Changing a nanobody against a phage tail spike protein

A tyrosine on one helix of this phage tail spike protein is the landmark of the site, which also takes in a neighbouring helix and a short strand. The structures and binding effects described here, however plausible, are computed predictions and have not been measured.

Target sequence: RQEIEWIASYLADITTAKPYAPGKFEKKTTSEALKDVLSDTGWEVSEQTEYDGLRTTSWTSYQTRYEVLKQLCTTYKMVLDFYIELSSNTVKGRYVVLK

Starting nanobody: QVQLVESGGGLVQAGGSLRLSCAASGSDLDYAIMGWYRQAPGKERELVAAIEPGGKTNYADSVKGRFTISRDNAKNTVYLQMNSLKPEDTAVYYCNFVAVYRRGRGYSADQYWGKGTPVTVSS

The two are predicted to dock like this:
């Protein structure tokens, strides 16, 4: 389907973005951590992203952006969804949900 | 559920060529971003090349003009043609698939890694 191809093409902006050096998110909400991971990727945190307290997670080696995204799923016990918003057949936004 | 099997690595002299292959088994992977990463001894893993379902490619600066990534969607296979190899290309090469699928009203993706294929480029 054309929409799924668009999603995959846009997801490449996350998978090929500058990786993380070893580090951590300390006492962050889901939205705060997600916003950091999505920086400079063209993807935005969806307002549908749920709050589940402040959590800390860390990594001891270089990680791709996508690896850290999946680590957030484990940290917050949530699932990760992607969607695009269309207006007049134009992509108006690309959003990531963690809920 | 998805297994990635790399092949094509080995020992080669500087200036030589190798072609890496990575085939996926298991689920339908029509909409995956496929790629290659490498990790040299004592260094961190780095992106080498990636290719989108529509064929758009991304390369690390250090390999541009020498390496070519391609895909065969019918075989769920990604290839890396490595030409003009240099000793600094010595590493274990890992294939990576990020497979997109529909879930509910949106989309999700799963990530898969191969076990790696070593490449040694001698001077």
């Amino acid at each position: 389907r054309q929409e799924i191809e668009w999603i995959a093409s846009y997801l490449a902006d996350i998978t090929t973005a500058k990786p993380y050096a070893p580090g951590k998110f300390e006492k962050k909400t889901t939205s705060e951590a997600l916003k950091d991971v999505l920086s400079d990727t063209g993807w935005e945190v969806s307002e549908q992203t749920e709050y589940d307290g402040l959590r800390t997670t860390s990594w001891t080696s270089y990680q791709t952006r996508y690896e850290v995204l999946k680590q957030l799923c484990t940290t917050y016990k949530m699932v990760l969804d992607f969607y695009i918003e269309l207006s007049s057949n134009t992509v108006k936004g690309r959003y990531v949900v963690l809920k | 559920q998805v297994q990635l099997v790399e092949s094509g690595g080995g020992l080669v002299q500087a200036g030589g060529s190798l072609r890496l292959s990575c085939a996926a088994s298991g689920s339908d992977l029509d909409y995956a971003i496929m790629g290659w990463y490498r990790q040299a001894p004592g260094k961190e893993r780095e992106l080498v090349a990636a290719i989108e379902p529509g064929g758009k490619t991304n390369y690390a600066d250090s390999v541009k003009g020498r390496f070519t990534i391609s895909r065969d969607n019918a075989k769920n296979t990604v290839y890396l043609q490595m030409n003009s190899l240099k000793p600094e290309d010595t590493a274990v090469y890992y294939c990576n698939f990020v497979a997109v699928y529909r879930r509910g009203r949106g989309y999700s993706a799963d990530q898969y890694w191969g076990k790696g294929t070593p490449v040694t480029v001698s001077s």

Residues are numbered sequentially along each chain, not by an antibody scheme. The landmark is target Tyr66, with Glu67 beside it. The neighbouring helix presents residues from Glu3 to Thr16, and the strand contributes Val79 to Phe82. The binder's CDR1 and CDR2 loops lie along that neighbouring helix, CDR3 reaches both helices and the strand, and several framework residues join in. Each round is compared with the baseline, the best design up to that point.

Round 1. Q: What does Q111M do in the binder's CDR3? A: It is predicted to strengthen binding. The glutamine rests against target Tyr66 alone, whereas methionine also reaches Thr15 and Glu67. A flexible, nonpolar side chain probably fills this space between the helices better, although binder Val100 loses touch with target Ile4. Met111 joins the baseline.

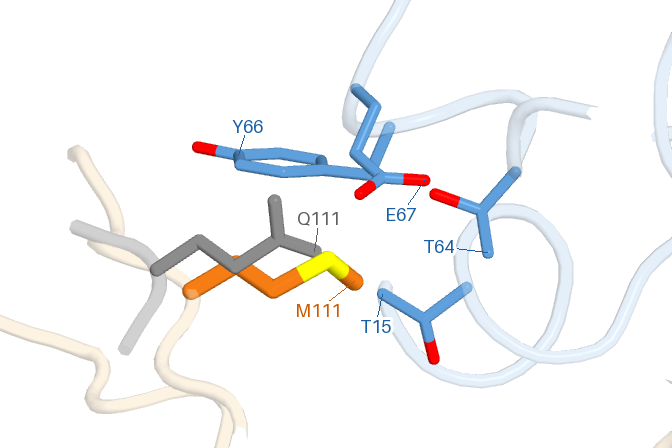
Q111M beside target Thr15, Tyr66 and Glu67, with the old side chain gray, the new one orange and target residues blue. Here and below, any dashes link polar atoms that lie close in one sampled model; the text counts only contacts that most of the models share.

Round 2. Q: How does I33M fare in CDR1? A: It ranks worse, so the isoleucine stays. Binder Ile33 covers target Ala8, Leu11 and Ala12, while methionine keeps only Ala12. Farther away, binder Ala109 and Asp110 lose their polar links to target Lys70. A side chain that branches close to the backbone may sit against this helix more snugly than a long, flexible one.

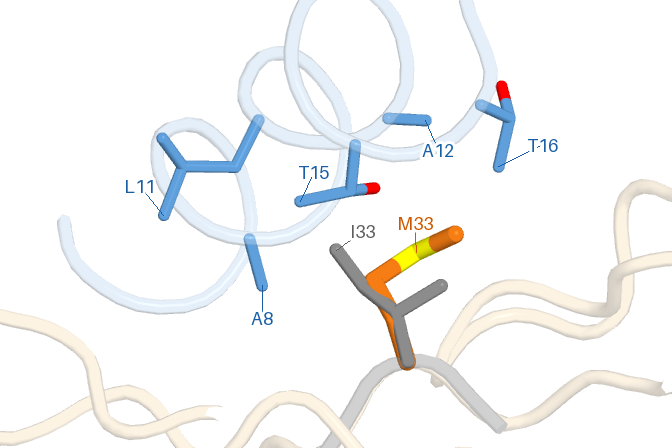
I33M with target Ala8, Leu11 and Ala12.

Round 3. Q: What happens with E52R and N58G in CDR2, plus Y107R and S108Y in CDR3? A: The design is predicted to bind far worse and is dropped. In the baseline, binder Glu52 hydrogen-bonds to target Ser9, Asn58 grazes Thr16, Tyr107 lies across Glu3, Ile4 and Ile7, and Ser108 bonds to the backbone of Leu80. The variant cannot be placed reliably on the target, so its contacts are unknown and no single change can be blamed.

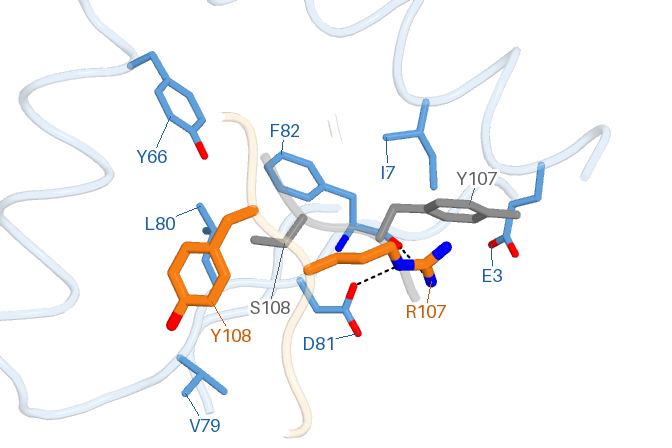
Y107R and S108Y with target Glu3, Ile7, Leu80 and Phe82.

Round 4. Q: What is the effect of V100W in CDR3? A: It is expected to reduce affinity sharply, and valine is retained. Binder Val100 meets target Ala8 and Leu11; tryptophan keeps Leu11 but trades Ala8 for Ile4 and Ile7. Meanwhile binder Tyr107 loses target Ile4, and Glu52 loses its hydrogen bond to Ser9. The large ring suits the patch's hydrophobic character but seems to displace its neighbours.

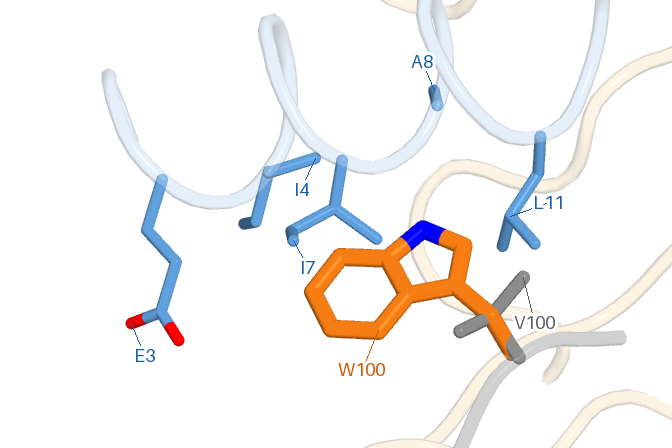
V100W among target Ile4, Ile7, Ala8 and Leu11.

Round 5. Q: How do I33L, A50V, E52G and V98A, spread over all three CDRs, work together? A: They are predicted to be very damaging, and none is kept. Binder Leu33 exchanges target Ala8 for Thr15, and Val50 settles against Thr16. However, Gly52 gives up the hydrogen bond to target Ser9, and Ala98 no longer reaches Thr15. Trimming those side chains plausibly costs more than the new packing returns, though the effects are not separated.

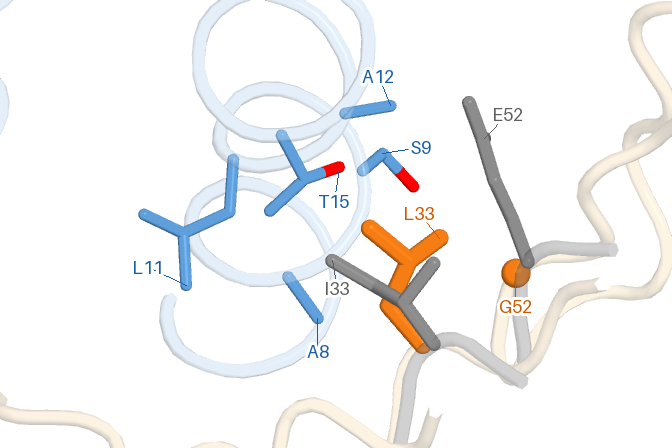
I33L and E52G along target Ala8, Ser9, Leu11, Ala12 and Thr15.

Round 6. Q: What comes of E52D, P53V and G54L in CDR2, with V98L in CDR3? A: This set is expected to enhance affinity. The shorter binder Asp52 preserves the hydrogen bond to target Ser9, Val53 touches Glu5 as well as Ala8, and Leu54 meets Ser9 where glycine has no lasting contact. Binder Leu98 extends beyond target Thr15 to Leu11 and Tyr66. Broader nonpolar packing around an intact hydrogen bond is a likely reason, with the credit going to the group. All four changes enter the baseline.

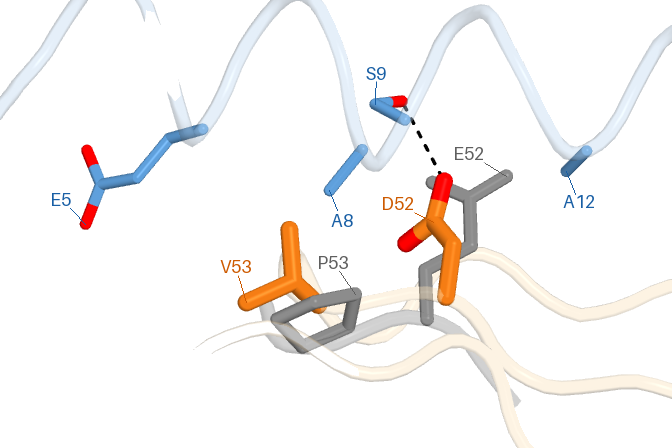
E52D and P53V near target Glu5, Ala8, Ser9 and Ala12.

Round 7. Q: Where does G104R, in CDR3, leave the design? A: It ranks about the same, and the baseline stands. Neither glycine nor arginine holds a steady contact with the target here. Nearby, binder Arg102 picks up target Gln2 and Ile4 while Arg103 loses its bond to the Leu80 backbone, shifts that may offset each other.

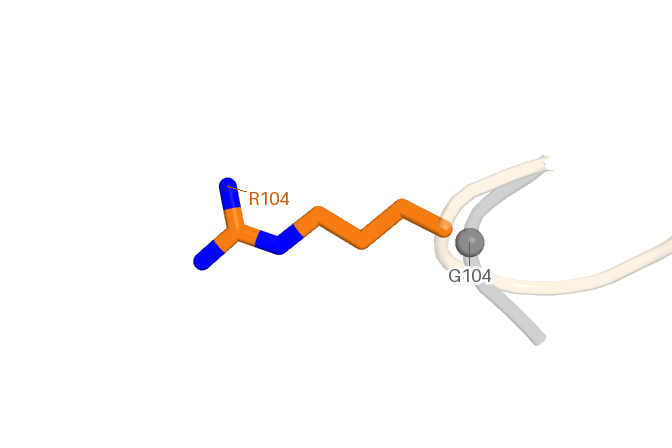
G104R, with no target residue near enough to draw.

Round 8. Q: What about I33V in CDR1, together with Y101R and G104R in CDR3? A: The combination is predicted to bind better and becomes the baseline. Binder Val33 holds target Leu11 and Ala12 and swaps Ala8 for Thr15. Arg101 only brushes target Ile4, like the tyrosine it replaces, and Arg104 finds no partner. Binder Val100 shifts from target Leu11 to Ile4 and Ile7, while Tyr107 loses its backbone bond to Phe82. The smaller valine may let the loops settle differently, but these mixed contacts do not clearly explain the gain.

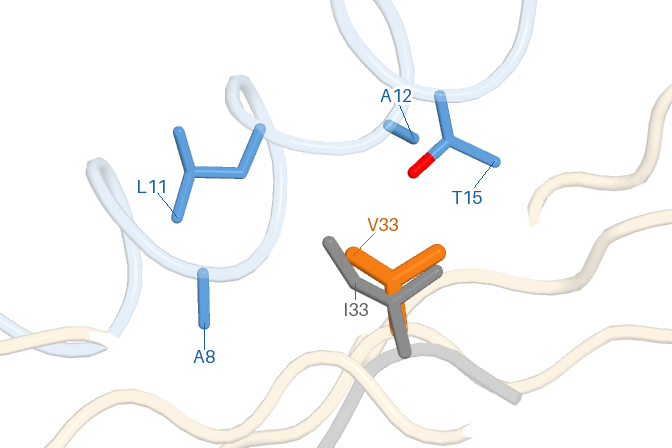
I33V facing target Ala8, Leu11, Ala12 and Thr15.

Round 9. Q: How does the binder respond to D52Y in CDR2, with L98G, V100Y and R105N in CDR3? A: It ranks far worse, and the changes are discarded. The nanobody adopts a different pose, in which Tyr52 meets target Ala8 instead of bonding to Ser9. Binder Gly98 loses Tyr66 and scarcely reaches Leu11, Tyr100 keeps Ile4 and Ile7 but not Ala8, and Asn105 pairs its backbone with that of target Leu86. Adding large rings while removing a leucine probably spoils the original fit.

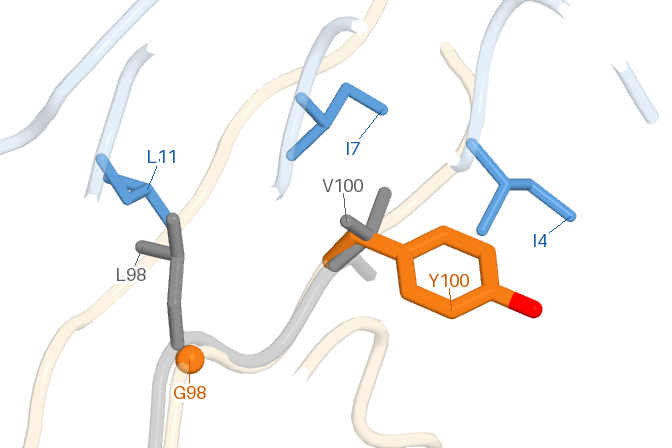
V100Y and L98G near target Ile4, Ile7 and Leu11, with the old binder overlaid on the new pose.

Round 10. Q: What follows from V33I in CDR1, with V100I, R103L and Y107F in CDR3? A: Binding is predicted to weaken, so the baseline is unchanged. Binder Arg103 forms a salt bridge with target Asp81 and a hydrogen bond to the Leu80 backbone, and a leucine side chain can supply neither. Ile33 loses target Thr15, Ile100 retains only Ala8, and Phe107 leaves Glu3 while touching Phe82. Losing the polar hold on the strand is a plausible cost, but R103L is not tested alone.

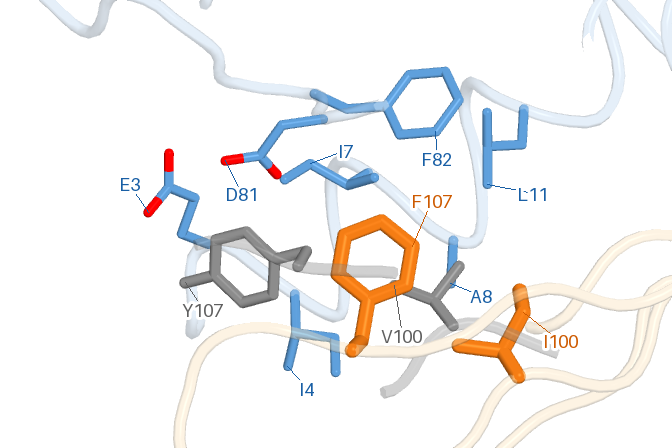
Y107F and V100I with target Glu3, Ile4, Ile7, Ala8 and Phe82.

Round 11. Q: What do N58F in CDR2 and L98I and G106T in CDR3 amount to? A: They are predicted to be tolerated, with no clear gain, and are not carried forward. Binder Phe58 covers target Ala12 as well as Thr16. Thr106, replacing a glycine that hardly meets the strand, hydrogen-bonds to target Asp81 and leans on Tyr83. Ile98 keeps target Tyr66 but loses Leu11. The gains and the loss may cancel, or each may matter little.

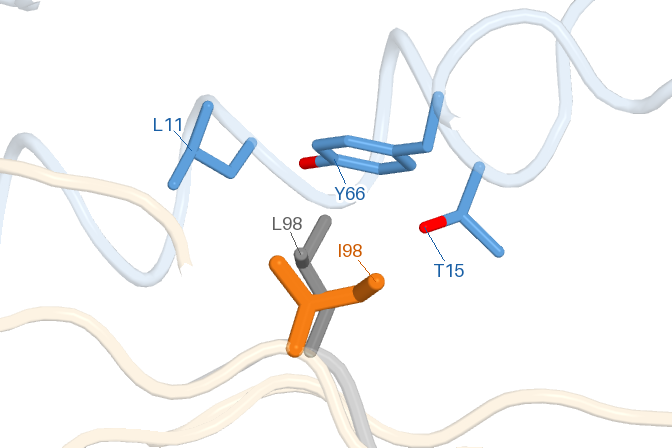
L98I beside target Leu11, Thr15 and Tyr66.

Round 12. Q: What does D52Y do by itself in CDR2? A: It is predicted to weaken binding greatly, and aspartate stays. The tyrosine touches target Ala12 and hydrogen-bonds to Thr16, but abandons Ser9. Its binder neighbours also suffer, as Val53 loses Ser9 and Asn58 loses Thr16. The ring appears too bulky for a position where CDR2 lies close to the helix.

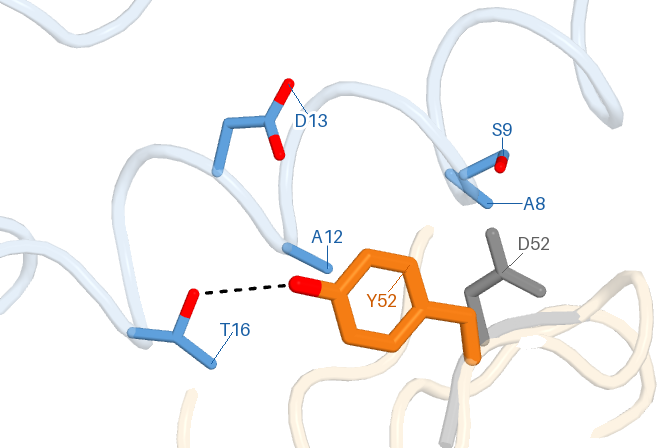
D52Y with target Ser9, Ala12 and Thr16.

Round 13. Q: How does D52T compare at the same position? A: Predicted affinity is about level, and the baseline keeps Asp52. Threonine stays against target Ser9 without the hydrogen bond, while binder Val53 slips off Ala8 and Ser9. This suggests that a compact side chain matters more here than the negative charge or that particular bond.

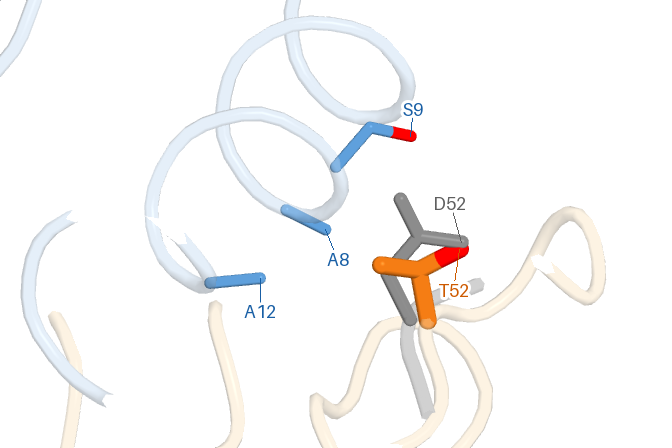
D52T next to target Ala8, Ser9 and Ala12.

Round 14. Q: What results from D52Y and L54I in CDR2, plus Y107V in CDR3? A: A large drop in affinity is expected, and the set is left behind. Binder Tyr52 hydrogen-bonds to target Asp13 in place of Ser9, and Ile54 loses Arg1 and only skims Ser9. Val107 keeps Ile7 and the backbone bond to Asp81 but falls short of Glu3 and Ile4. Since D52Y alone ranks far worse, any cost of the other changes remains uncertain.

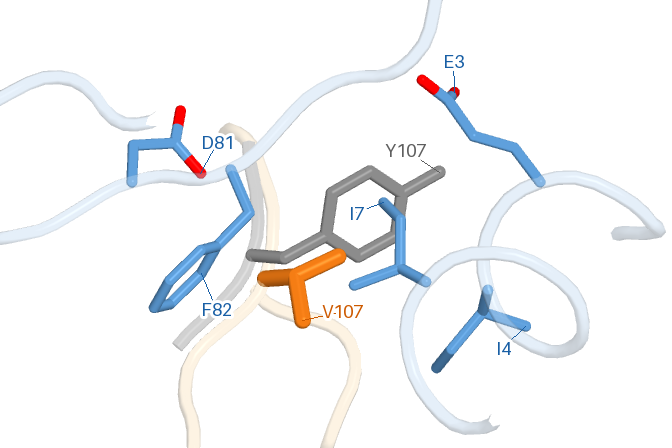
Y107V with target Glu3, Ile4, Ile7 and Asp81.

Round 15. Q: What is the outcome of R105S in CDR3? A: The ranking hardly moves, and Arg105 remains. Both side chains make only glancing contact with target Asp81, and the other contacts are unaltered. This arginine's charge therefore seems to contribute little, despite the acid nearby.

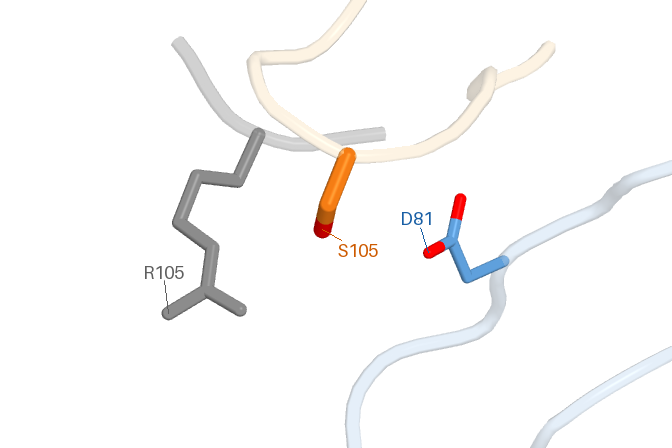
R105S near target Asp81.

Round 16. Q: How do A32Y, D52R and R105K, one in each CDR, turn out? A: Together they are predicted to be highly damaging and are not adopted. Binder position 32 stays off the target, and position 105 remains at the fringe of Asp81. Arg52 bonds to the backbone of target Ser9, touches Ala12 and forms a salt bridge with Asp13, yet binder Tyr107 loses its hydrogen bonds to Glu3 and Asp81. Bulk at position 52 may again be unsettling the interface, though this round does not isolate it.

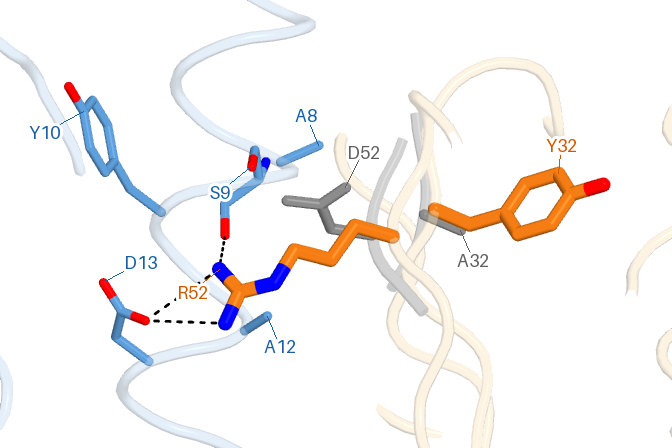
D52R and A32Y with target Ser9, Ala12 and Asp13.

Round 17. Q: What does Y107F do on its own in CDR3? A: It is predicted to be tolerated, ranking about level, and Tyr107 stays. Phenylalanine lacks the hydrogen bond to target Glu3, but still lies over Glu3, Ile4 and Ile7 and keeps the backbone bond to Asp81. The hydroxyl thus looks dispensable, and this change alone is unlikely to explain round 10.

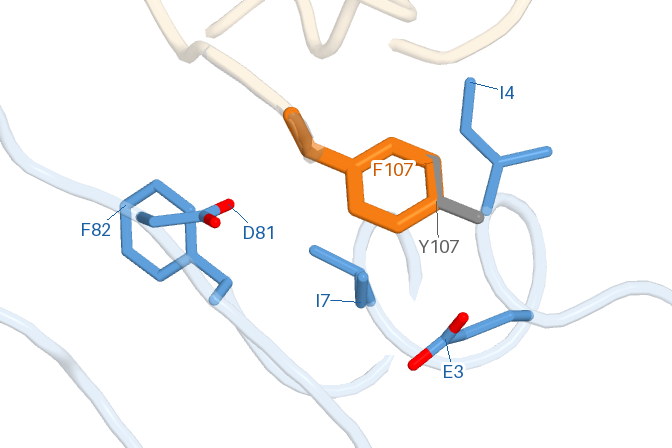
Y107F among target Glu3, Ile4, Ile7 and Asp81.

The best design overall is the one from round 8, carrying I33V, E52D, P53V, G54L, V98L, Y101R, G104R and Q111M. It ranks far better than the starting nanobody, and its interface is predicted with confidence.

Final sequence: QVQLVESGGGLVQAGGSLRLSCAASGSDLDYAVMGWYRQAPGKERELVAAIDVLGKTNYADSVKGRFTISRDNAKNTVYLQMNSLKPEDTAVYYCNFLAVRRRRRGYSADMYWGKGTPVTVSS

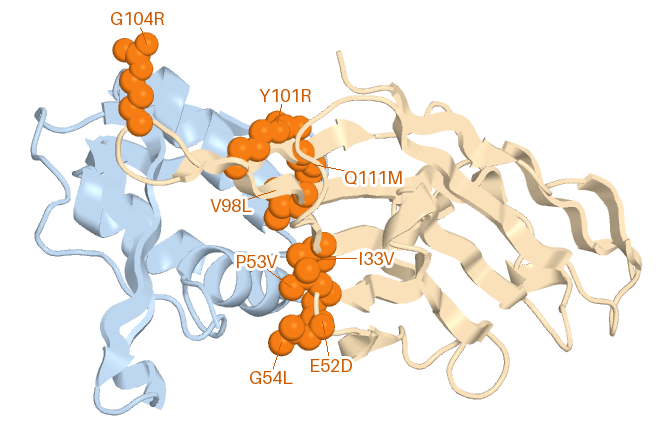
The whole final complex, with the target pale blue, the binder pale orange and side chains that differ from the start as orange spheres.

What does this target want from a binder? The predictions favor moderately sized nonpolar side chains along its helices: Val33 against target Leu11, Ala12 and Thr15, Leu98 between Leu11 and Tyr66, Val100 on Ile4, Ile7 and Ala8, and Met111 on Tyr66 and Glu67. Around target Ser9, they favor a compact residue at binder position 52, aspartate or threonine, followed by Val53 and Leu54. Among the retained changes, only Q111M is predicted to be advantageous in isolation; the others earn their place in groups.

The favored designs also keep an aromatic ring, tyrosine or phenylalanine, at binder position 107 over target Ile4 and Ile7. They pair binder Arg103 with target Asp81, and framework Arg45 and Trp113 with target Glu67, though those framework residues are never varied. Binder positions 104 and 105 appear permissive.

The predictions argue against tyrosine at binder position 52, tryptophan at 100 and methionine at 33. Less directly, they disfavor arginine at 52, stripping the side chains at 52 or 98, and leucine in place of Arg103. On this surface, a new hydrogen bond or salt bridge does not appear to repay a side chain that disturbs the fit of its neighbours.